Recognition of a FecR-Domain Protein by a Small Designed Binder

The target is a FecR domain-containing protein from Burkholderiales, and the sequence shown may be only one domain of it. FecR itself is best known for relaying iron-uptake signals in Gram-negative bacteria.

Target sequence: MPPLPFKPLLLAGLLLAAAPSFAQPGTPSRAGTYKDVVGEVFTVRGAQRLPAQPGDALQPADTVLTGETGSAAIVLRDGTELIVGPRSNTTLVRYAFDATTQEGNMLVQLLRGSLRYVTGLIGKLHPDKTEIKTPTLVVGVRGTDFIVETP

The binder is a single chain of 68 residues.

Starting binder: DEVEVTLDEENNIARFRVGDFHPEFEFELLSPDRVRLRVPPARPPPPDVPFSATFELGNVTVRLVILR

Folding the sequences together gives this model.
Amino acid sequence: MPPLPFKPLLLAGLLLAAAPSFAQPGTPSRAGTYKDVVGEVFTVRGAQRLPAQPGDALQPADTVLTGETGSAAIVLRDGTELIVGPRSNTTLVRYAFDATTQEGNMLVQLLRGSLRYVTGLIGKLHPDKTEIKTPTLVVGVRGTDFIVETP
Amino acid sequence: DEVEVTLDEENNIARFRVGDFHPEFEFELLSPDRVRLRVPPARPPPPDVPFSATFELGNVTVRLVILR
């Protein structure tokens, strides 16, 4: 049984405070996994730029960069599939999914390129809690399969 | 808040009207359950107030909120 923290006023050994970054203090959960990688694909995590390979983890706040011929297929923990096409810059800005309650939300940012969103449990059960953001819009989708492109 | 969208199915264009701001988005219905939306660069100035529109392409419902 994990030790019960006292109320959210924070624990010894870690910082205390109340800020958005403390919604998941100290331990970002894996959001998903690279299912397939074609061509040049990188995961940008903080200051690191890591070549992506099938089986690699994707975490919230990671950016997926694809080159001229690159593409990646990613499966999130709720079954959502994201397919990042060539010449793309996509960030998983927020992701949360609780498999027990099936509550969740996500915000995916597409700065350029193409992104195919195939609906998983979050989108099926809570369609208003999935957003795809481009520089000029936020897109909410209810349905099975949606592709957004922005140059 | 909510604005009307007009779908021009002959040209595959979704047209919006917010005062003098008339964005147009190309779309493609690849199947009833798979839709592509092409978001142009922000060529006209964005509106002063964000607006939203909801429309259907095939079996897919799309809700857009324009950022300023």
């Amino acid at each position: 049984m994990p030790p019960l923290p006292f109320k959210p006023l924070l624990l010894a050994g870690l910082l205390l405070a109340a800020a958005p970054s403390f919604a998941q203090p100290g331990t970002p959960s894996r959001a998903g996994t690279y299912k397939d990688v074609v061509g040049e694909v990188f995961t940008v995590r903080g200051a690191q730029r890591l070549p992506a390979q099938p089986g690699d983890a994707l975490q919230p706040a990671d950016t997926v960069l694809t080159g001229e011929t690159g593409s990646a297929a990613i499966v999130l923990r709720d079954g959502t599939e994201l397919i990042v096409g060539p010449r793309s810059n996509t960030t998983l800005v927020r992701y949360a999914f609780d498999a027990t309650t099936q509550e969740g939300n996500m915000l995916v940012q597409l700065l350029r390129g193409s992104l195919r969103y195939v609906t998983g449990l979050i989108g099926k059960l809570h369609p208003d809690k999935t957003e795809i953001k481009t520089p000029t819009l936020v897109v909410g989708v209810r349905g099975t399969d949606f592709i957004v492109e922005t140059p | 808040d909510e604005v009307e969208v007009t779908l021009d199915e002959e040209n595959n264009i979704a047209r919006f009207r917010v005062g003098d701001f008339h964005p147009e988005f190309e779309f493609e219905l690849l199947s009833p359950d798979r839709v592509r939306l092409r978001v142009p660069p922000a060529r006209p100035p964005p509106p002063d107030v964000p607006f939203s529109a909801t429309f259907e392409l095939g079996n897919v419902t799309v809700r857009l909120v324009i950022l300023r």

The site is built largely from target strands. The binder's fourth strand runs beside target residues Asp145 to Glu149, sharing backbone hydrogen bonds, while its sixth strand pairs with the stretch from Val138 to Arg142. Between these lie nonpolar target side chains, chiefly Leu137, Val139 and Phe146. Charge matters at the edge, where the binder's Arg34 and Arg36 form salt bridges with the target's Asp145 and Glu149. All structures and binding outcomes here are computed from predicted interfaces; none has been measured. Each variant is compared with the parent, the best design so far.

1. The first variant carries two mutations, methionine in place of Val35 and aspartate in place of Pro41. Its predicted affinity is far lower, and the parent is kept. Val35, on the fourth strand, packs on the target's Phe146 and shares backbone hydrogen bonds with Asp145 and Ile147; Met35 does the same. Asp41 still touches the target's Pro151, as Pro41 does, and the binder's Asp33 gains a backbone hydrogen bond to Thr144. The contacts do not explain the drop.

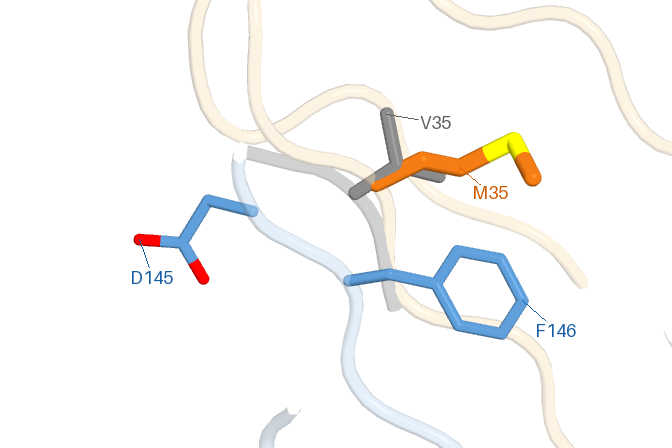
Methionine in place of Val35, near target residues Asp145 and Phe146; the old side chain is gray, the new one orange and the target blue. Here and below, any dashes link polar atoms that lie close in one sampled model; the text goes by what most predictions agree on, which may be fewer bonds.

2. The next variant has lysine in place of Ala42, a loop residue. It ranks far lower than the parent, which stands. Neither the alanine nor the lysine makes a lasting contact with the target, so the interface offers no reason for the result.

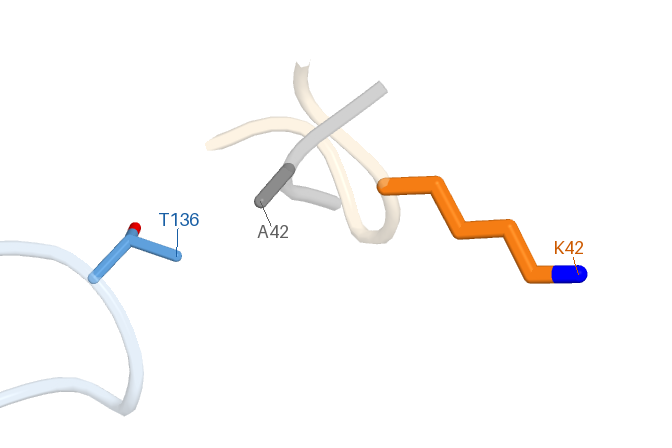
Lysine in place of Ala42, with target residue Thr136.

3. Here threonine replaces Val60 and tryptophan replaces Val62, both on the sixth strand. The predicted affinity is far lower, and neither mutation is carried forward. In the parent, Val62 packs on the target's Phe146, while Val60 makes only light contact with residues from Val141 to Phe146. The model gives no reliable placement for the variant. Tryptophan is much bulkier than valine and may not fit, but the two changes cannot be separated.

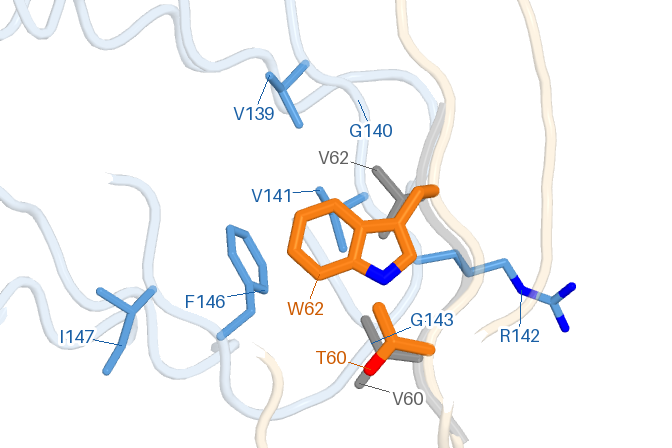
Threonine in place of Val60 and tryptophan in place of Val62, near target residues Val139 to Arg142, Gly143, Phe146 and Ile147.

4. Tyrosine in place of Arg36 gives a variant that ranks far lower, so the arginine stays. Arg36, on the fourth strand, lies against the target's Ile147 and Glu149 and forms a salt bridge with Glu149. The variant's pose is too uncertain to read new contacts from. A likely reason for the loss is that tyrosine, being uncharged, cannot replace that salt bridge.

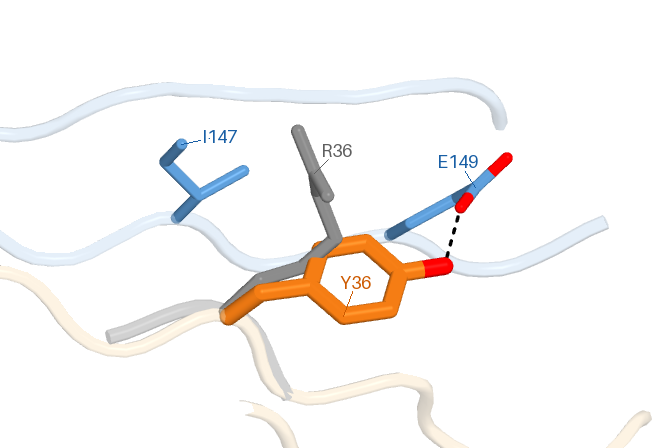
Tyrosine in place of Arg36, near target residues Ile147 and Glu149.

5. Valine in place of Leu37 also lowers the predicted affinity by a large margin, and the parent is unchanged. Leu37 packs on the target's Phe146, and its backbone hydrogen-bonds with Ile147 and Glu149. Valine is nonpolar too, but smaller, so it probably fills the space beside Phe146 less well. The modelled complex is not dependable enough to show what replaces the old contacts.

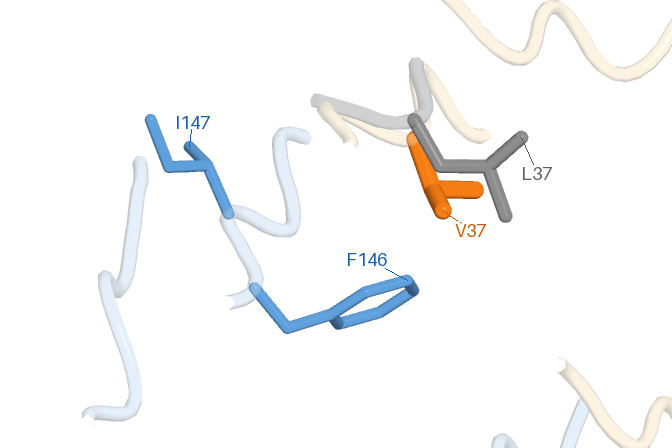
Valine in place of Leu37, near target residues Phe146 and Ile147.

6. This variant pairs phenylalanine in place of Val39 with serine in place of Arg63, and it ranks far below the parent, which is retained. Val39 packs on the target's Leu137 and Thr150 and shares backbone hydrogen bonds with Glu149; Arg63 pairs through its backbone with Gly140. No trustworthy pose emerges for the variant. The larger aromatic ring may crowd the site at position 39, though the serine could equally be at fault.

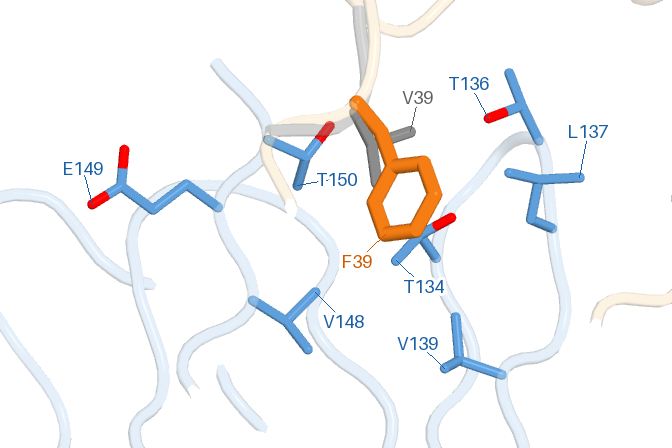
Phenylalanine in place of Val39, near target residues Thr134, Thr136, Leu137, Val139 and Val148 to Thr150.

7. Two fourth-strand arginines change together, with leucine in place of Arg34 and proline in place of Arg38. Predicted affinity falls far below the parent's, and both arginines remain. Arg34 forms a salt bridge with the target's Asp145, despite sitting near the like-charged Arg116; Arg38 only grazes Glu149. Leucine cannot form a salt bridge, which may account for part of the loss, but proline is also a poor fit for a strand. The variant's own pose is unreliable.

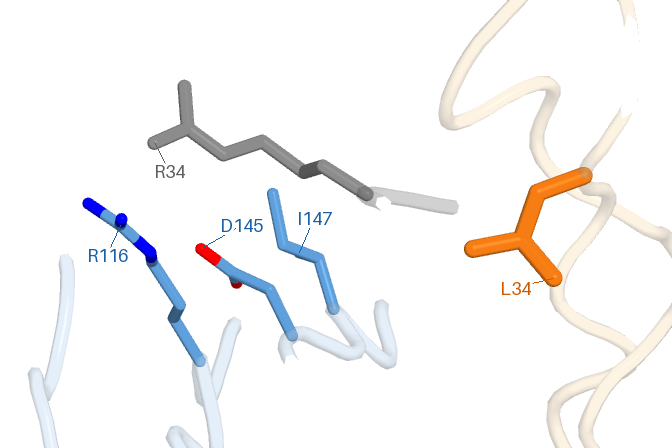
Leucine in place of Arg34, laid onto the earlier design's pose, near target residues Arg116, Asp145 and Ile147.

8. Glutamine in place of Val65 and alanine in place of Leu67 are tested together. The variant ranks higher than the parent, and both mutations are carried forward. Gln65 keeps the backbone pairing with the target's Val138. Ala67 keeps its backbone hydrogen bond with Thr136 and still packs on Lys133, Thr136 and Leu137, but no longer on Val138; the binder's Ile66 also leaves Leu137. With fewer contacts overall, the interface does not explain the gain, and the credit cannot be divided.

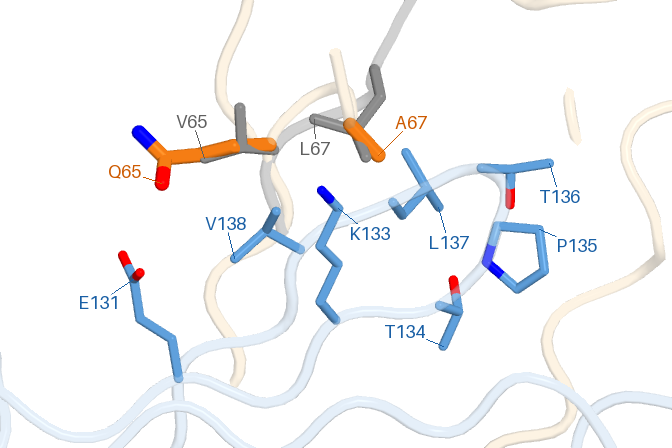
Alanine in place of Leu67 and glutamine in place of Val65, near target residues Glu131 and Lys133 to Val138.

9. Starting from that new parent, glutamate replaces Asp33 and threonine replaces Ala67. The variant ranks far lower, so Asp33 and Ala67 stay. Glu33 keeps the backbone pairing with the target's Asp145 and adds a hydrogen bond to Thr144. Thr67 keeps the alanine's contacts, and its side chain adds hydrogen bonds to the backbone of Thr136, Leu137 and Val138. More polar contacts thus accompany a worse prediction, for reasons the model does not show.

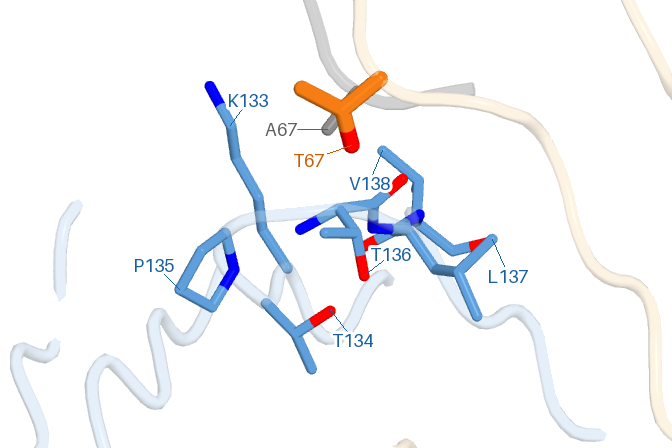
Threonine in place of Ala67, near target residues Lys133 to Val138.

10. With leucine in place of Val35 and arginine in place of Val62, predicted affinity is far lower, and the parent holds. Both valines pack on the target's Phe146. The variant has no dependable pose, but a charged arginine is probably a poor exchange for a nonpolar side chain beside that ring. The effect of Leu35 cannot be judged separately.

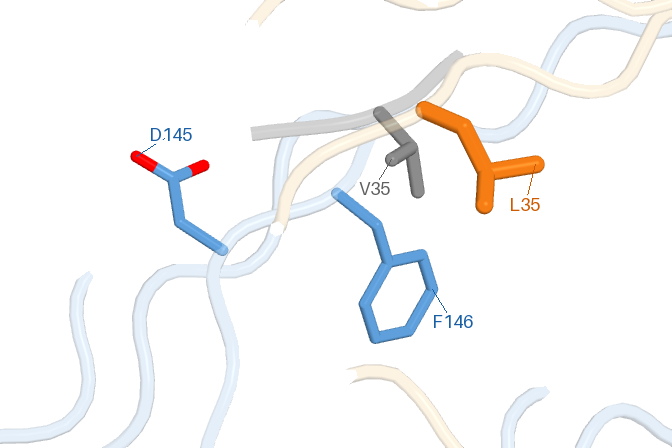
Leucine in place of Val35, near target residues Asp145 and Phe146.

11. Methionine in place of Leu37 and leucine in place of Arg63 make a variant that ranks far below the parent, and neither is kept. Met37 holds the contacts of Leu37 and also reaches the target's Val139. Leu63 retains the packing and backbone pairing with Gly140, and the binder's Pro40 gains a backbone hydrogen bond to Thr136. Nothing in these contacts accounts for the fall.

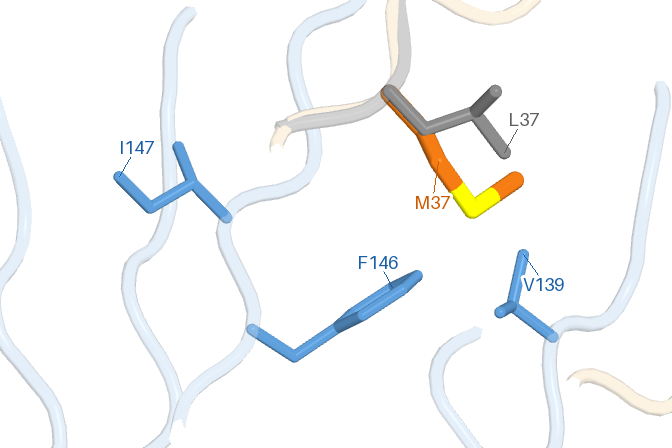
Methionine in place of Leu37, near target residues Val139, Phe146 and Ile147.

12. Serine in place of Leu64, on the sixth strand, gives a far lower predicted affinity; the leucine is retained. Leu64 packs on the target's Val139, whereas Ser64 makes only glancing contact there and with Val138. The binder's Val35 and Val62 also lose their packing on Phe146, while Pro40 gains a backbone hydrogen bond to Thr136. Serine is small and polar, and likely leaves this nonpolar patch poorly covered.

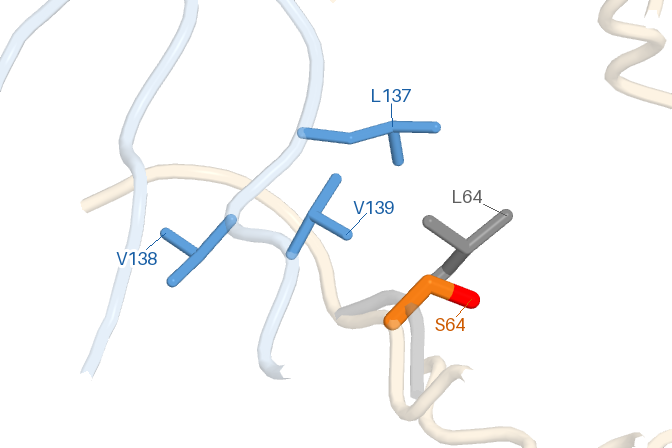
Serine in place of Leu64, near target residues Leu137, Val138 and Val139.

13. The same position is tested with phenylalanine in place of Leu64, and this variant too ranks far lower, leaving the parent as it was. Phe64 packs on both Leu137 and Val139 of the target, and Pro40 again gains its backbone hydrogen bond to Thr136. However, the binder's Val62 loses its packing on Phe146. The bulkier ring may cover more locally while disturbing its neighbors.

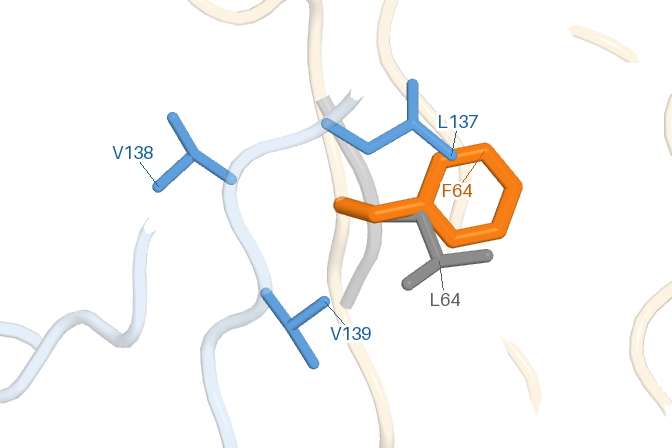
Phenylalanine in place of Leu64, near target residues Leu137, Val138 and Val139.

14. Lysine in place of Arg63 leaves the predicted affinity about the same, and the parent keeps its arginine. Either residue packs on the target's Gly140 and pairs with it through the backbone. Both side chains are long and positively charged, which fits the lack of change.

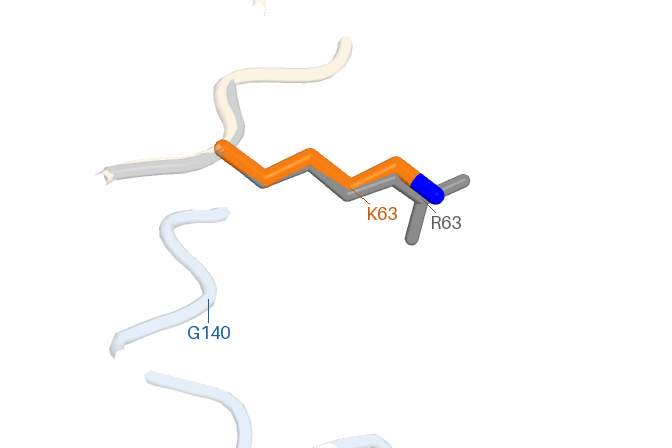
Lysine in place of Arg63, near target residue Gly140.

15. Alanine in place of Val35 ranks higher than the parent and is carried forward. Ala35 keeps the backbone hydrogen bonds with the target's Asp145 and Ile147 and still packs on Phe146. The binder's Val60 now packs on Phe146 as well. A plausible reading is that the smaller side chain leaves room for a neighbor against the ring.

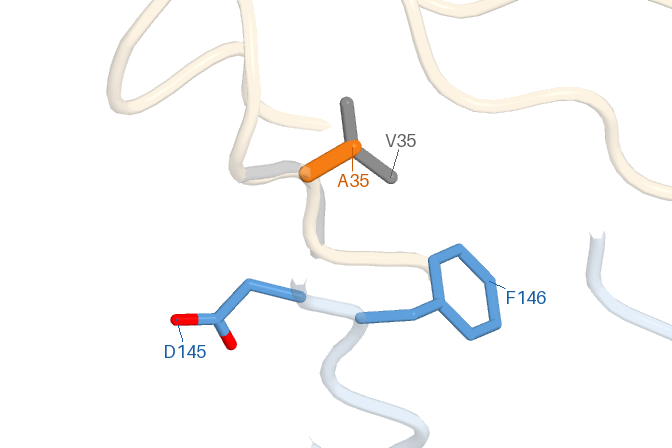
Alanine in place of Val35, near target residues Asp145 and Phe146.

16. Leucine in place of Val39 lowers the predicted affinity, and the valine stays. Leu39 packs on the target's Thr134, Leu137 and Val148, where Val39 packs on Leu137 alone. It keeps the backbone pairing with Glu149 but loses a backbone hydrogen bond to Thr150, while the binder's Arg38 gains packing on Glu149. The extra bulk may cost more in fit than it returns in contact.

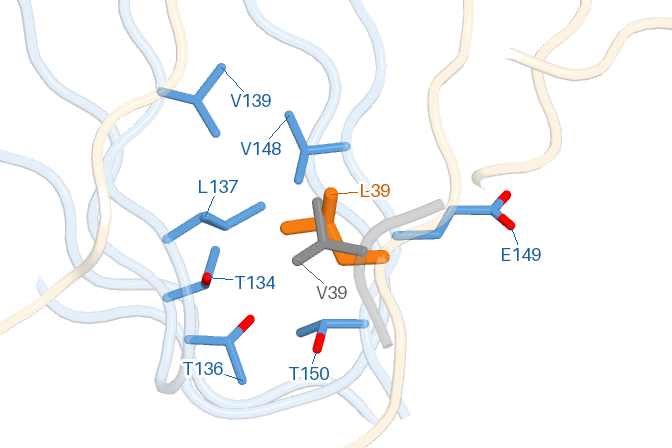
Leucine in place of Val39, near target residues Thr134, Thr136, Leu137, Val139 and Val148 to Thr150.

17. Alanine in place of Leu64 ranks lower than the parent, so Leu64 remains. The alanine still packs on the target's Leu137 but gives up Val139, and the binder's Phe51 leaves Leu137. Phe25 and Val39 gain packing on Thr136, and Pro40 on Pro151. Alanine is probably too small to cover this patch, and the gains elsewhere do not make up for it.

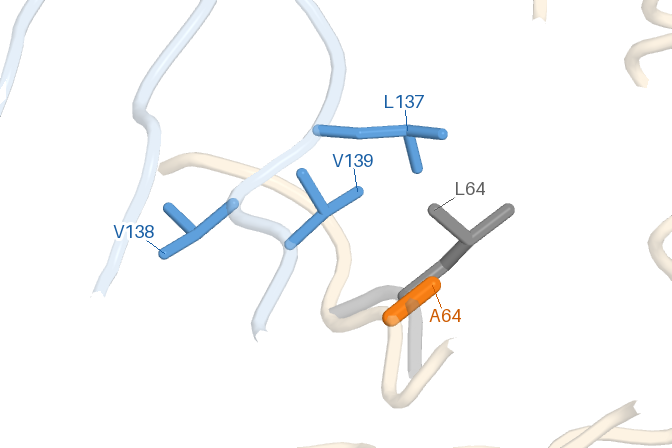
Alanine in place of Leu64, near target residues Leu137, Val138 and Val139.

18. Proline in place of Ser52 is joined by isoleucine in place of Val62, and the pair has a lower predicted affinity; the parent is kept. Residue 52 has no lasting target contact before or after. Ile62 still packs on the target's Phe146, but the binder's Ala35 no longer does. The larger isoleucine may displace its neighbor, though the proline could also contribute.

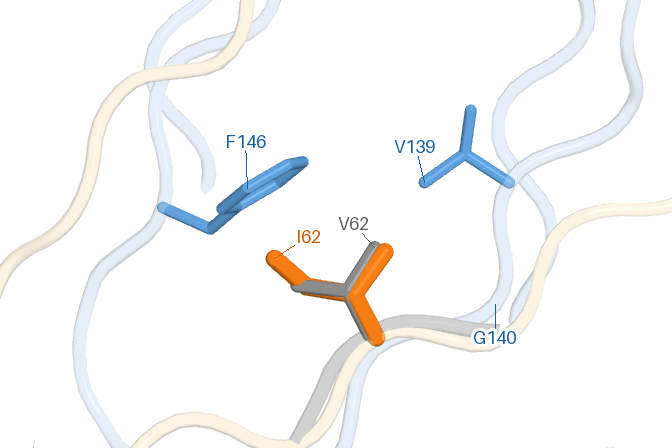
Isoleucine in place of Val62, near target residues Val139, Gly140 and Phe146.

The best design is therefore the parent from variant 15, with Ala35, Gln65 and Ala67. It ranks far higher than the starting binder by prediction.

Final binder: DEVEVTLDEENNIARFRVGDFHPEFEFELLSPDRARLRVPPARPPPPDVPFSATFELGNVTVRLQIAR

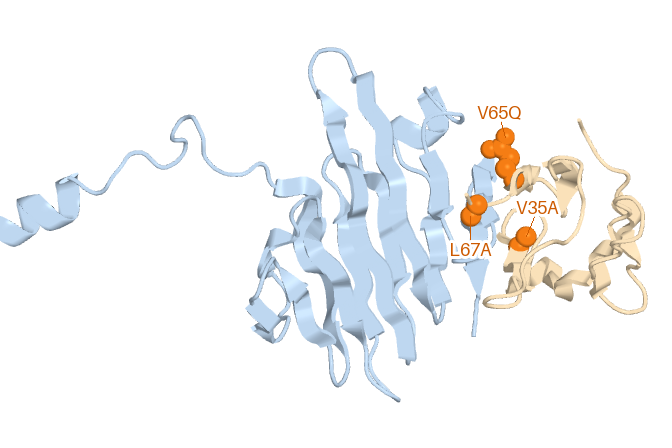
The whole final complex, with the target pale blue, the binder pale orange and the side chains that differ from the start shown as orange spheres.

What this target wants, as far as the predictions favor anything, is two well-paired binder strands with side chains sized to its nonpolar surface. Position 64 is the clearest case: leucine suits Leu137 and Val139, while serine, alanine and phenylalanine, each tested alone, all rank lower. Beside Phe146, position 35 favors small alanine over valine, and position 37 favors leucine over valine. Position 39 favors valine over leucine. Valine is also the best residue seen at position 62, though every alternative there came with a second mutation.

At the charged edge, Arg36 should stay opposite Glu149, since tyrosine fares far worse. Arg34 looks useful opposite Asp145, but its only test was paired with a proline. Position 63 accepts arginine or lysine equally. Gln65 and Ala67 are favored as a pair, with their separate shares unknown.

The predictions advise against adding bulk around Phe146, leaving the Leu137 and Val139 patch thinly covered, or giving up the charge at position 36. They also caution against counting contacts: some variants keep or add them and still rank far lower, and lysine at position 42 does so without touching the target at all.